# Fitting a minibinder to the helical face of PerR

The binder covers a helical face of PerR, a peroxide-responsive repressor from Eubacteriales, along with a neighbouring strand and loop. This surface mixes charged side chains with nonpolar patches, and the 71-residue minibinder meets it with a four-stranded sheet and connecting loops.

Target sequence: MNLVHESAIEQLRQKGYKITPQRQEILKTLEAAPGPQSVEDIHRQIAERYPNMSMDTVYRNIAVLLELGIVSKLNFQDGKNRFEINCAGKHHHHLVCLTCGLSEAVEICPFNTLDQQRIAREKKFEITGHSFEIFGHCAKCREKYKL

Starting binder: GRETIILARYPMSLEEFAELVKKNLGIEPEKKPDDGESYLLYPFRRDGYEYRVYALELPDGTVVALIRIEN

Folding the sequences together gives this model.
């Protein structure tokens, strides 16, 4: 399987967007992250290597990536927006720490264990999506607060 | 943080978009150093919100991203 950011670069090229170093760094940062990232998280990580990258650059690029469907916007219990790369064929489910707000992707989808076709037929319902998040306390918070 | 993001496409060049905004709203964009992509930025504040409007040129039009940041 090709790297996710390489597939995103091809999508950008096909839609007429230039392939800028800043856009590539944002994609790589999102690909490497253990879960969805806020705009502030993205900027902080990139600024360690590229101190002159502005918040405007991050916002502008996130907007482009949202427009193309390469990135999804997520909003959890804390009301803050977070962003992650969409992976072809993968479901986006997360562990969410109620103490610190850390979110981490998991590849568990309980929807795959349901007889989706029977449910849709019996309820005369078109299924277009689902969500599944698991809430708890991360290892760091469990250790810090003896949870 | 907390942002509202609204995206729109317009069938005009970036120059045409800037002229339309100038004609109808009387404002000029902040031009940013080109880091390999040309764009326009319209920053403003209203009713306690910070707005940043980005306009980027594509071959067949202009993509506009309005971002409202809650403080």
């Amino acid at each position: 399987m090709n790297l996710v950011h390489e597939s995103a670069i091809e999508q950008l090229r096909q839609k007429g967007y230039k392939i800028t170093p800043q856009r590539q760094e944002i994609l790589k940062t999102l690909e490497a992250a253990p879960g969805p990232q806020s705009v502030e998280d993205i900027h902080r990580q990139i600024a360690e290597r590229y101190p002159n990258m502005s918040m405007d650059t991050v916002y502008r690029n996130i907007a482009v990536l949202l427009e193309l469907g390469i990135v999804s916007k997520l909003n959890f219990q804390d009301g803050k927006n977070r962003f992650e790369i969409n992976c072809a064929g993968k479901h986006h489910h997360h562990l969410v720490c109620l103490t610190c707000g850390l979110s981490e992707a998991v590849e568990i989808c309980p929807f795959n264990t349901l007889d989706q076709q029977r449910i849709a037929r019996e309820k005369k319902f078109e299924i277009t999506g689902h969500s599944f998040e698991i809430f708890g306390h991360c290892a760091k918070c469990r250790e810090k607060y003896k949870l | 943080g907390r942002e509202t993001i609204i995206l729109a496409r317009y069938p005009m060049s970036l120059e045409e978009f800037a002229e339309l905004v100038k004609k109808n709203l009387g404002i000029e964009p902040e031009k940013k150093p080109d880091d390999g992509e040309s764009y326009l930025l319209y920053p403003f504040r209203r009713d306690g919100y910070e707005y940043r409007v980005y306009a980027l040129e594509l071959p067949d039009g202009t993509v506009v991203a309005l971002i409202r940041i809650e403080n």

Every structure and binding effect here is computed, not measured. Each mutant is made from the running best and compared with it. Residues belong to the binder unless marked as the target's.

## The sheet and its loops

Glu37 forms salt bridges with target Arg23 and Arg60. Tyr39 rests against that same Arg60, Ile5 meets target Phe83, and Val63 has no steady partner. What do Ile5→Glu, Glu37→Met, Tyr39→Phe and Val63→Ile do together?

Prediction: The modelled interface deteriorates and the binder shifts. Ile63 reaches target Glu67, but Glu5 loses its contact and Met37 trades salt bridges for packing. Those losses probably outweigh the gain.

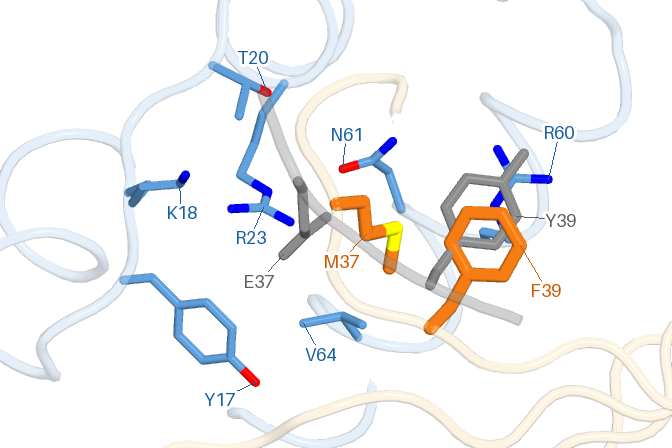
Glu37→Met and Tyr39→Phe near target Arg23, Arg60 and Val64, with old side chains gray, new ones orange and target residues blue. Only one of the repeated predictions is pictured each time, with dashes for its possible hydrogen bonds; only those that persist from model to model count as bonds in the text.

Leu56 lies against target Arg60 and Val64, and Ile67 against target Tyr59. How do Leu56→Phe and Ile67→Glu fare alongside Glu37→Lys and Tyr39→Phe?

Prediction: The interface deteriorates sharply, with no reliable placement of the binder. A lysine facing arginines and an acid replacing a hydrophobic contact are both suspects.

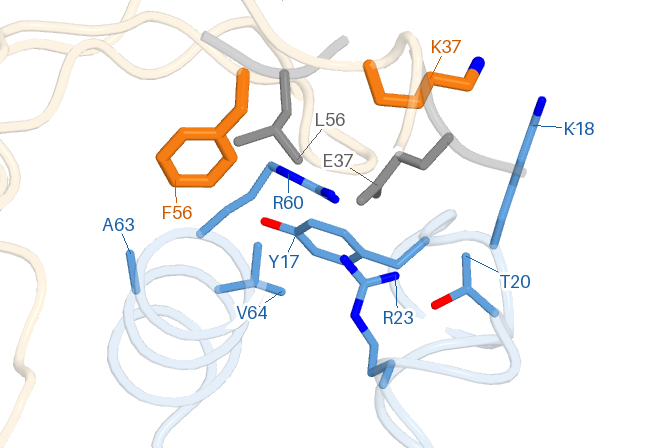
Glu37→Lys and Leu56→Phe, overlaid on the earlier pose by target Arg23, Arg60 and Val64.

Arg9 pairs with target Glu67 and Ile69 touches target Tyr59, while Glu30 and Gly61 lack steady contacts. What about Arg9→Lys, Glu30→Gln, Gly61→Ser and Ile69→Val?

Prediction: The modelled interface deteriorates. Lys9 keeps the salt bridge, but the shorter Val69 no longer reaches the tyrosine, a possible cause.

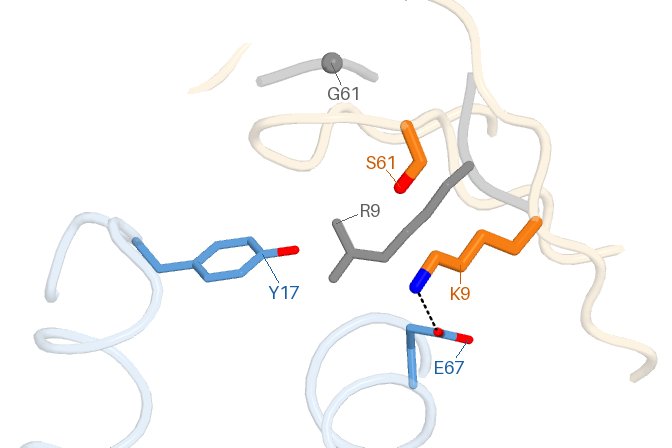
Arg9→Lys and Gly61→Ser with target Tyr17 and Glu67.

Glu3 hydrogen-bonds to target Tyr59 and Asn81, and Lys32 pairs with target Asp56. What follows from Glu3→Asp and Lys32→Ala, plus Glu37→Asp and Tyr39→Phe?

Prediction: The interface holds about level. Asp3 adds backbone hydrogen bonds and sheds a close approach to target Glu40. This may offset the loss of position 32's salt bridge and Asp37's pairing with only target Arg23.

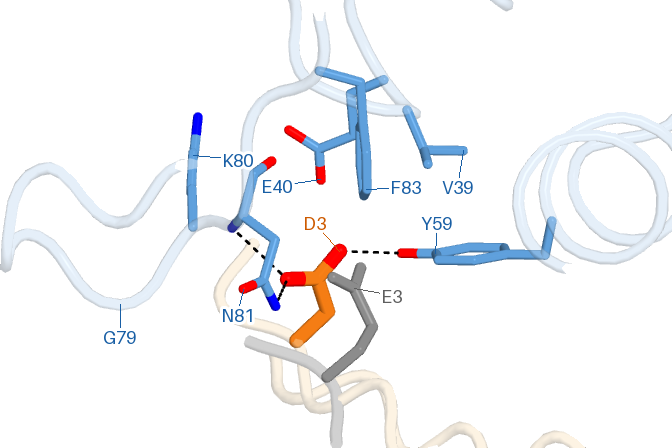
Glu3→Asp among target Glu40, Tyr59, Gly79 and Asn81.

Pro59 sits against target Gly16. What if Pro59→Gln joins Lys32→His, Tyr39→Gln and Ile67→Asp, at the contacts with target Asp56, Arg60 and Tyr59?

Prediction: A large deterioration leaves the binder's position uncertain. Again an acid replaces Ile67, though the other swaps could share the blame.

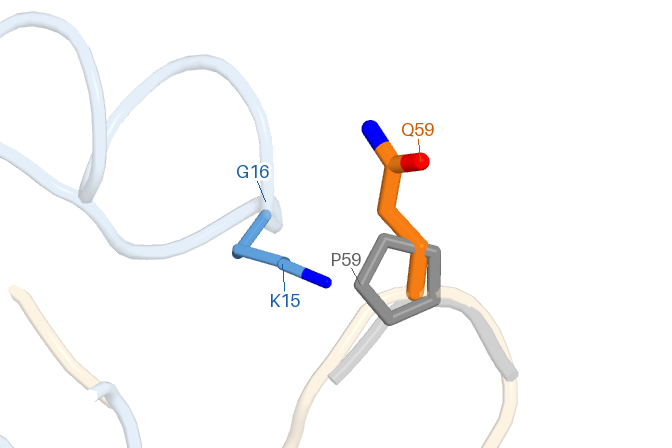
Pro59→Gln, overlaid on the earlier pose by target Lys15 and Gly16.

Asp35 touches target Gln22, between the salt bridges of Lys32 and Glu37. How does this loop take Lys32→Gly, Asp35→Glu and Glu37→Arg?

Prediction: The modelled interface deteriorates. Glu35 picks up target Arg23, but Gly32 has no partner and Arg37 only grazes target Gly16. The new salt bridge apparently cannot replace the old ones.

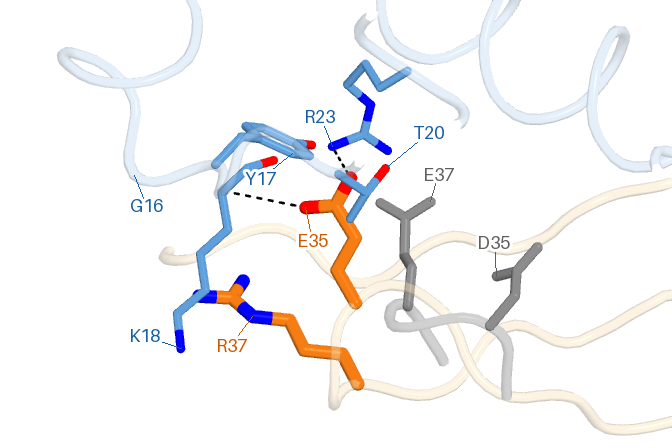
Asp35→Glu and Glu37→Arg near target Gly16, Thr20 and Arg23, with the old binder overlaid on the new pose.

## The central helix and the loop beside it

Val63, on the fourth strand, makes no lasting contact. What does Val63→Leu do alone?

Prediction: The modelled interface improves, and this becomes the running best. Leu63 packs against target Val64 and Glu67, so its extra reach seems to close a gap.

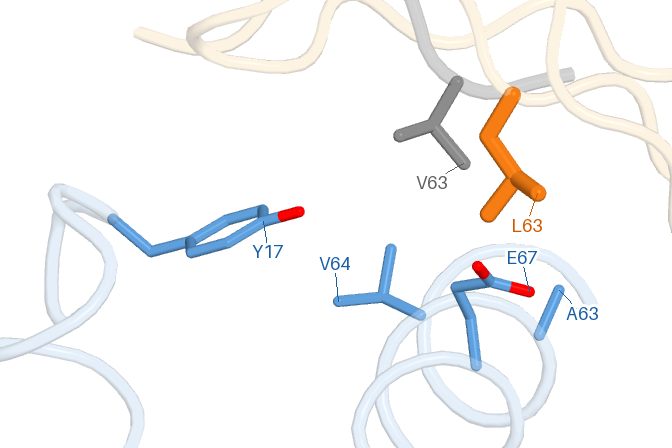
Val63→Leu beside target Ala63, Val64 and Glu67.

Leu63 and Arg9 now share target Glu67, while Lys32 only brushes target Asp56. What comes of Arg9→Gln, Lys32→Arg and Leu63→Tyr?

Prediction: This time the interface deteriorates. Tyr63 hydrogen-bonds to the backbone of target Ala63, but Leu7 loses that residue and neutral Gln9 gives up the salt bridge. Crowding or lost charge could explain it.

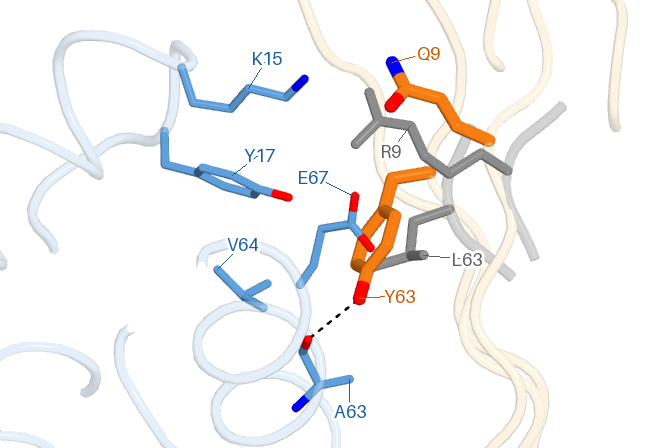
Leu63→Tyr and Arg9→Gln around target Ala63, Val64 and Glu67.

Asp34 pairs with target Arg60, which Tyr39 also touches. Leu58 meets target Tyr17, and Ala65 skims target Ala63. How about Asp34→Glu, Tyr39→Met, Leu58→Gln and Ala65→Leu?

Prediction: The interface improves, and all four swaps carry forward. Glu34 keeps the salt bridge and hydrogen-bonds to target Thr57, while Met39 maintains the packing. Gln58 hydrogen-bonds to target Tyr17, and Leu65 covers target Tyr59 and Ala63. Longer reach may help, but no swap can be credited alone.

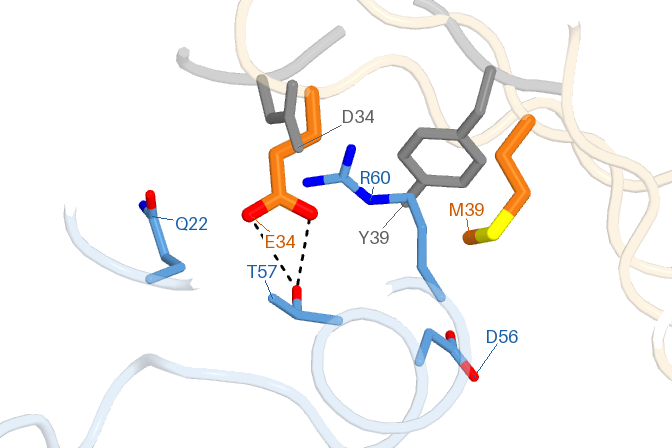
Asp34→Glu and Tyr39→Met near target Asp56, Thr57 and Arg60.

Glu34, Met39 and Leu56 all contact target Arg60. What happens with Glu34→Lys, Met39→Lys and Leu56→Met?

Prediction: The modelled interface deteriorates greatly, and no dependable pose emerges. The new lysines would probably repel the arginine.

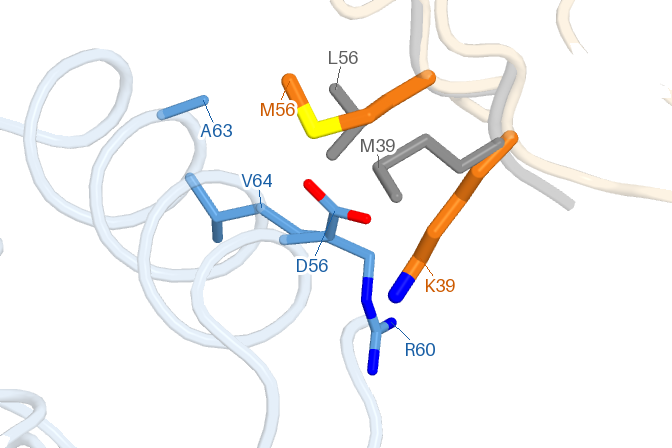
Met39→Lys and Leu56→Met, overlaid on the earlier pose by target Asp56 and Arg60.

Glu37 still bridges target Arg23 and Arg60. What is the effect of Glu37→Leu by itself?

Prediction: The interface deteriorates. Leu37 packs against target Tyr17 instead, and although Asp35 picks up target Arg60, the result suggests that the charge at 37 matters.

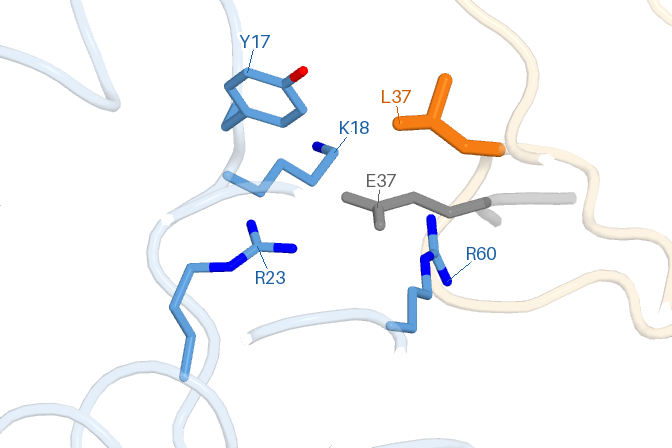
Glu37→Leu among target Tyr17, Arg23 and Arg60.

## The first strand and its neighbours

Glu3 hydrogen-bonds to target Gly79 and Asn81, and Thr4 grazes the latter. Tyr54 hydrogen-bonds to target Asp56 and leans on target Tyr59. What do Glu3→Asn, Thr4→Tyr and Tyr54→Asn bring?

Prediction: A steep deterioration follows, with no trustworthy pose. Losing the ring of Tyr54 is one plausible cause.

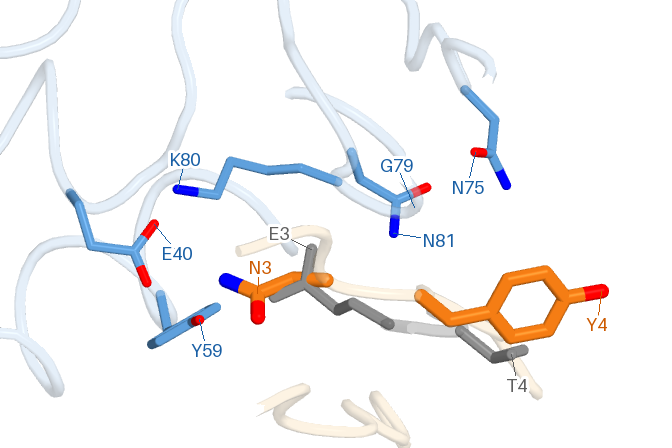
Glu3→Asn and Thr4→Tyr, overlaid on the earlier pose by target Gly79 and Asn81.

Tyr10 has no steady target contact. Does Tyr10→Phe matter?

Prediction: The modelled interface is essentially unchanged. Phe10 also stays clear of the target, so the hydroxyl appears dispensable.

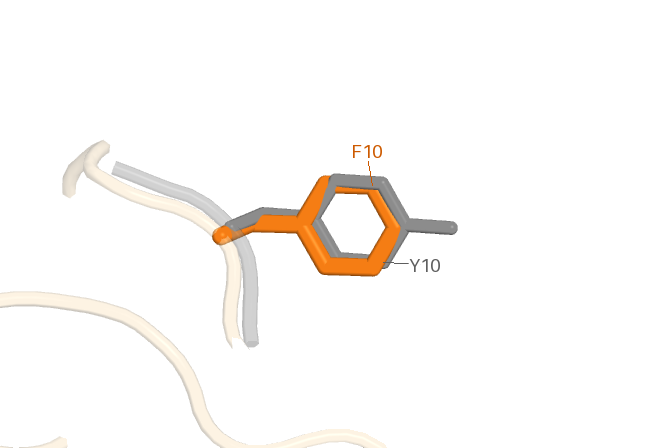
Tyr10→Phe, with no target residue near enough to draw.

Leu7 lies across target Ala63, Leu66 and Glu67, and Arg52 pairs with target Asp56. What if Leu7→Glu and Arg52→Leu accompany Glu3→Arg and Glu37→Arg, at the strand edge and the arginine pair?

Prediction: The interface deteriorates severely, and the binder cannot be placed with confidence. The swaps remove salt-bridge partners and put charge on a nonpolar patch, and either could be responsible.

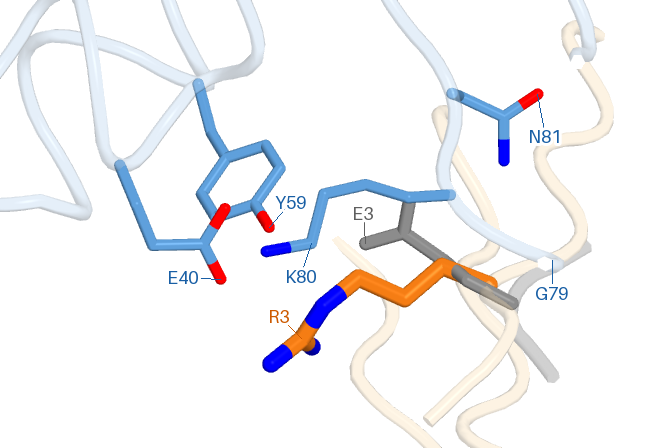
Glu3→Arg, overlaid on the earlier pose by target Glu40, Tyr59 and Asn81.

Arg9 packs and pairs with target Glu67, while Ser38 and Arg45 have no steady partners. Where do Arg9→Lys, Ser38→Asn and Arg45→Glu lead?

Prediction: The modelled interface improves, giving a new running best with all three. Lys9 keeps the salt bridge, Asn38 just brushes target Arg60, and Glu45 makes no steady contact. These contacts do not explain the gain, and Lys9 also appears in an earlier mutant that deteriorates.

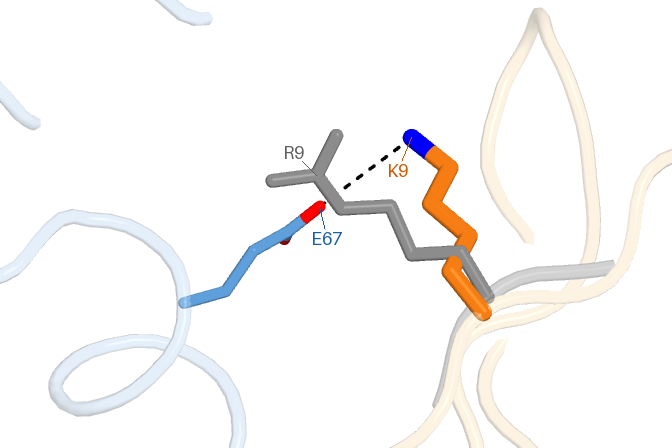
Arg9→Lys facing target Glu67.

## Around the target's Arg60 and Tyr59

Thr4 grazes target Asn81, Glu37 holds the arginine pair, and Leu63 meets target Ala63 and Glu67. How do Thr4→Ser, Glu37→Lys and Leu63→Met fare?

Prediction: The deterioration is large. Ser4 and Met63 keep their contacts, but Lys37 loses both salt bridges and settles against target Tyr17, making charge reversal the likeliest cause.

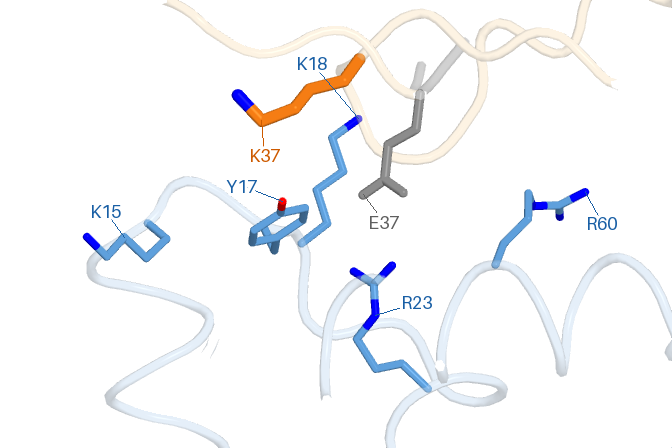
Glu37→Lys near target Tyr17, Arg23 and Arg60.

Ile5 nestles among target Lys73, Asn81 and Phe83. Pro33 skims target Arg60, and Leu56 packs against it and target Ala63. What about Ile5→Ala, Pro33→Ala and Leu56→Arg?

Prediction: The modelled interface deteriorates heavily, leaving the pose unresolved. Alanine probably underfills position 5, and Arg56 would face a like charge.

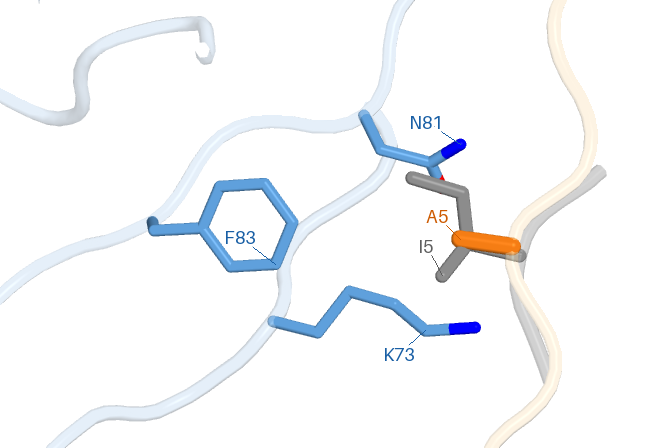
Ile5→Ala, overlaid on the earlier pose by target Lys73, Asn81 and Phe83.

Met39 lies along target Arg60. What does Met39→Gln change?

Prediction: The interface deteriorates, even though Gln39 adds a hydrogen bond to the arginine. Lys32, Glu34 and Asp35 each lose a contact, suggesting that a less polar side chain supports this loop better.

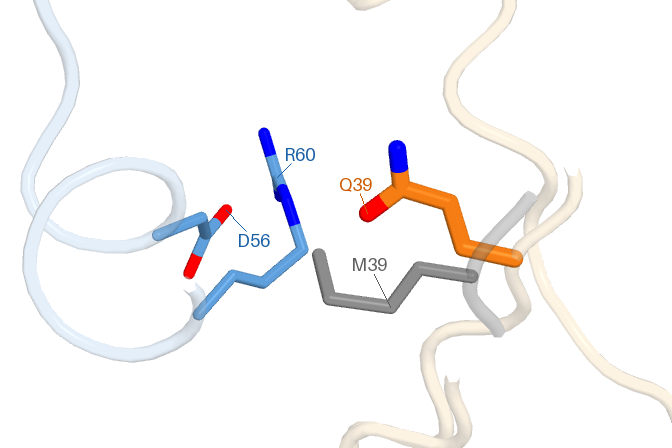
Met39→Gln beside target Asp56 and Arg60.

Leu65 covers target Tyr59 and Ala63. What results from Leu65→Tyr?

Prediction: The modelled interface deteriorates sharply. Tyr65 also reaches target Leu66, but Ile5 loses target Phe83 and the loop sheds contacts. The ring is probably too bulky to let its neighbours settle.

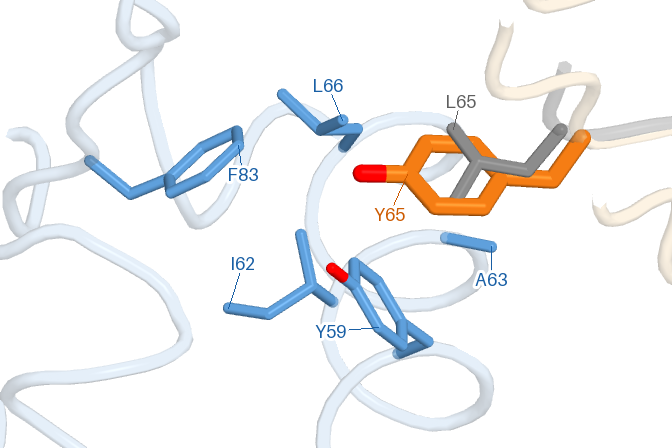
Leu65→Tyr among target Tyr59, Ala63, Leu66 and Phe83.

## What the surface asks for

The overall best carries Arg9→Lys, Asp34→Glu, Ser38→Asn, Tyr39→Met, Arg45→Glu, Leu58→Gln, Val63→Leu and Ala65→Leu. Its predicted interface is confident and far better than the starting one.

Final binder: GRETIILAKYPMSLEEFAELVKKNLGIEPEKKPEDGENMLLYPFERDGYEYRVYALEQPDGTLVLLIRIEN

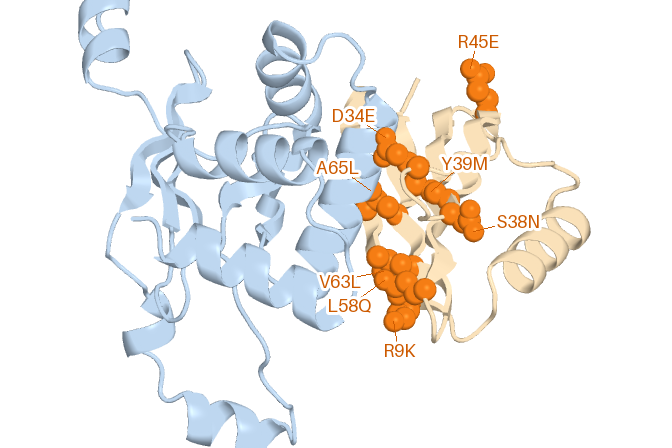
The final complex, with the target pale blue, the binder pale orange and changed side chains as orange spheres.

The predictions favor acids at binder positions 34 and 37, facing the target's arginines, and methionine over glutamine at 39. Along the target's central helix and Phe83, they favor medium-sized aliphatic side chains: Ile5, Leu7, Leu56, Leu63, Leu65 and Ile67.

Polar contacts frame this patch. Lys9 pairs with target Glu67, Arg52 and Tyr54 hold target Asp56, Gln58 meets target Tyr17, and Glu3 binds the target's strand edge. Many of these positions change only in groups, so their individual worth is less certain.

The predictions argue against positive charge near target Arg23 and Arg60, acids in the hydrophobic patch, and tyrosine at binder position 65, where an added contact comes at its neighbours' expense.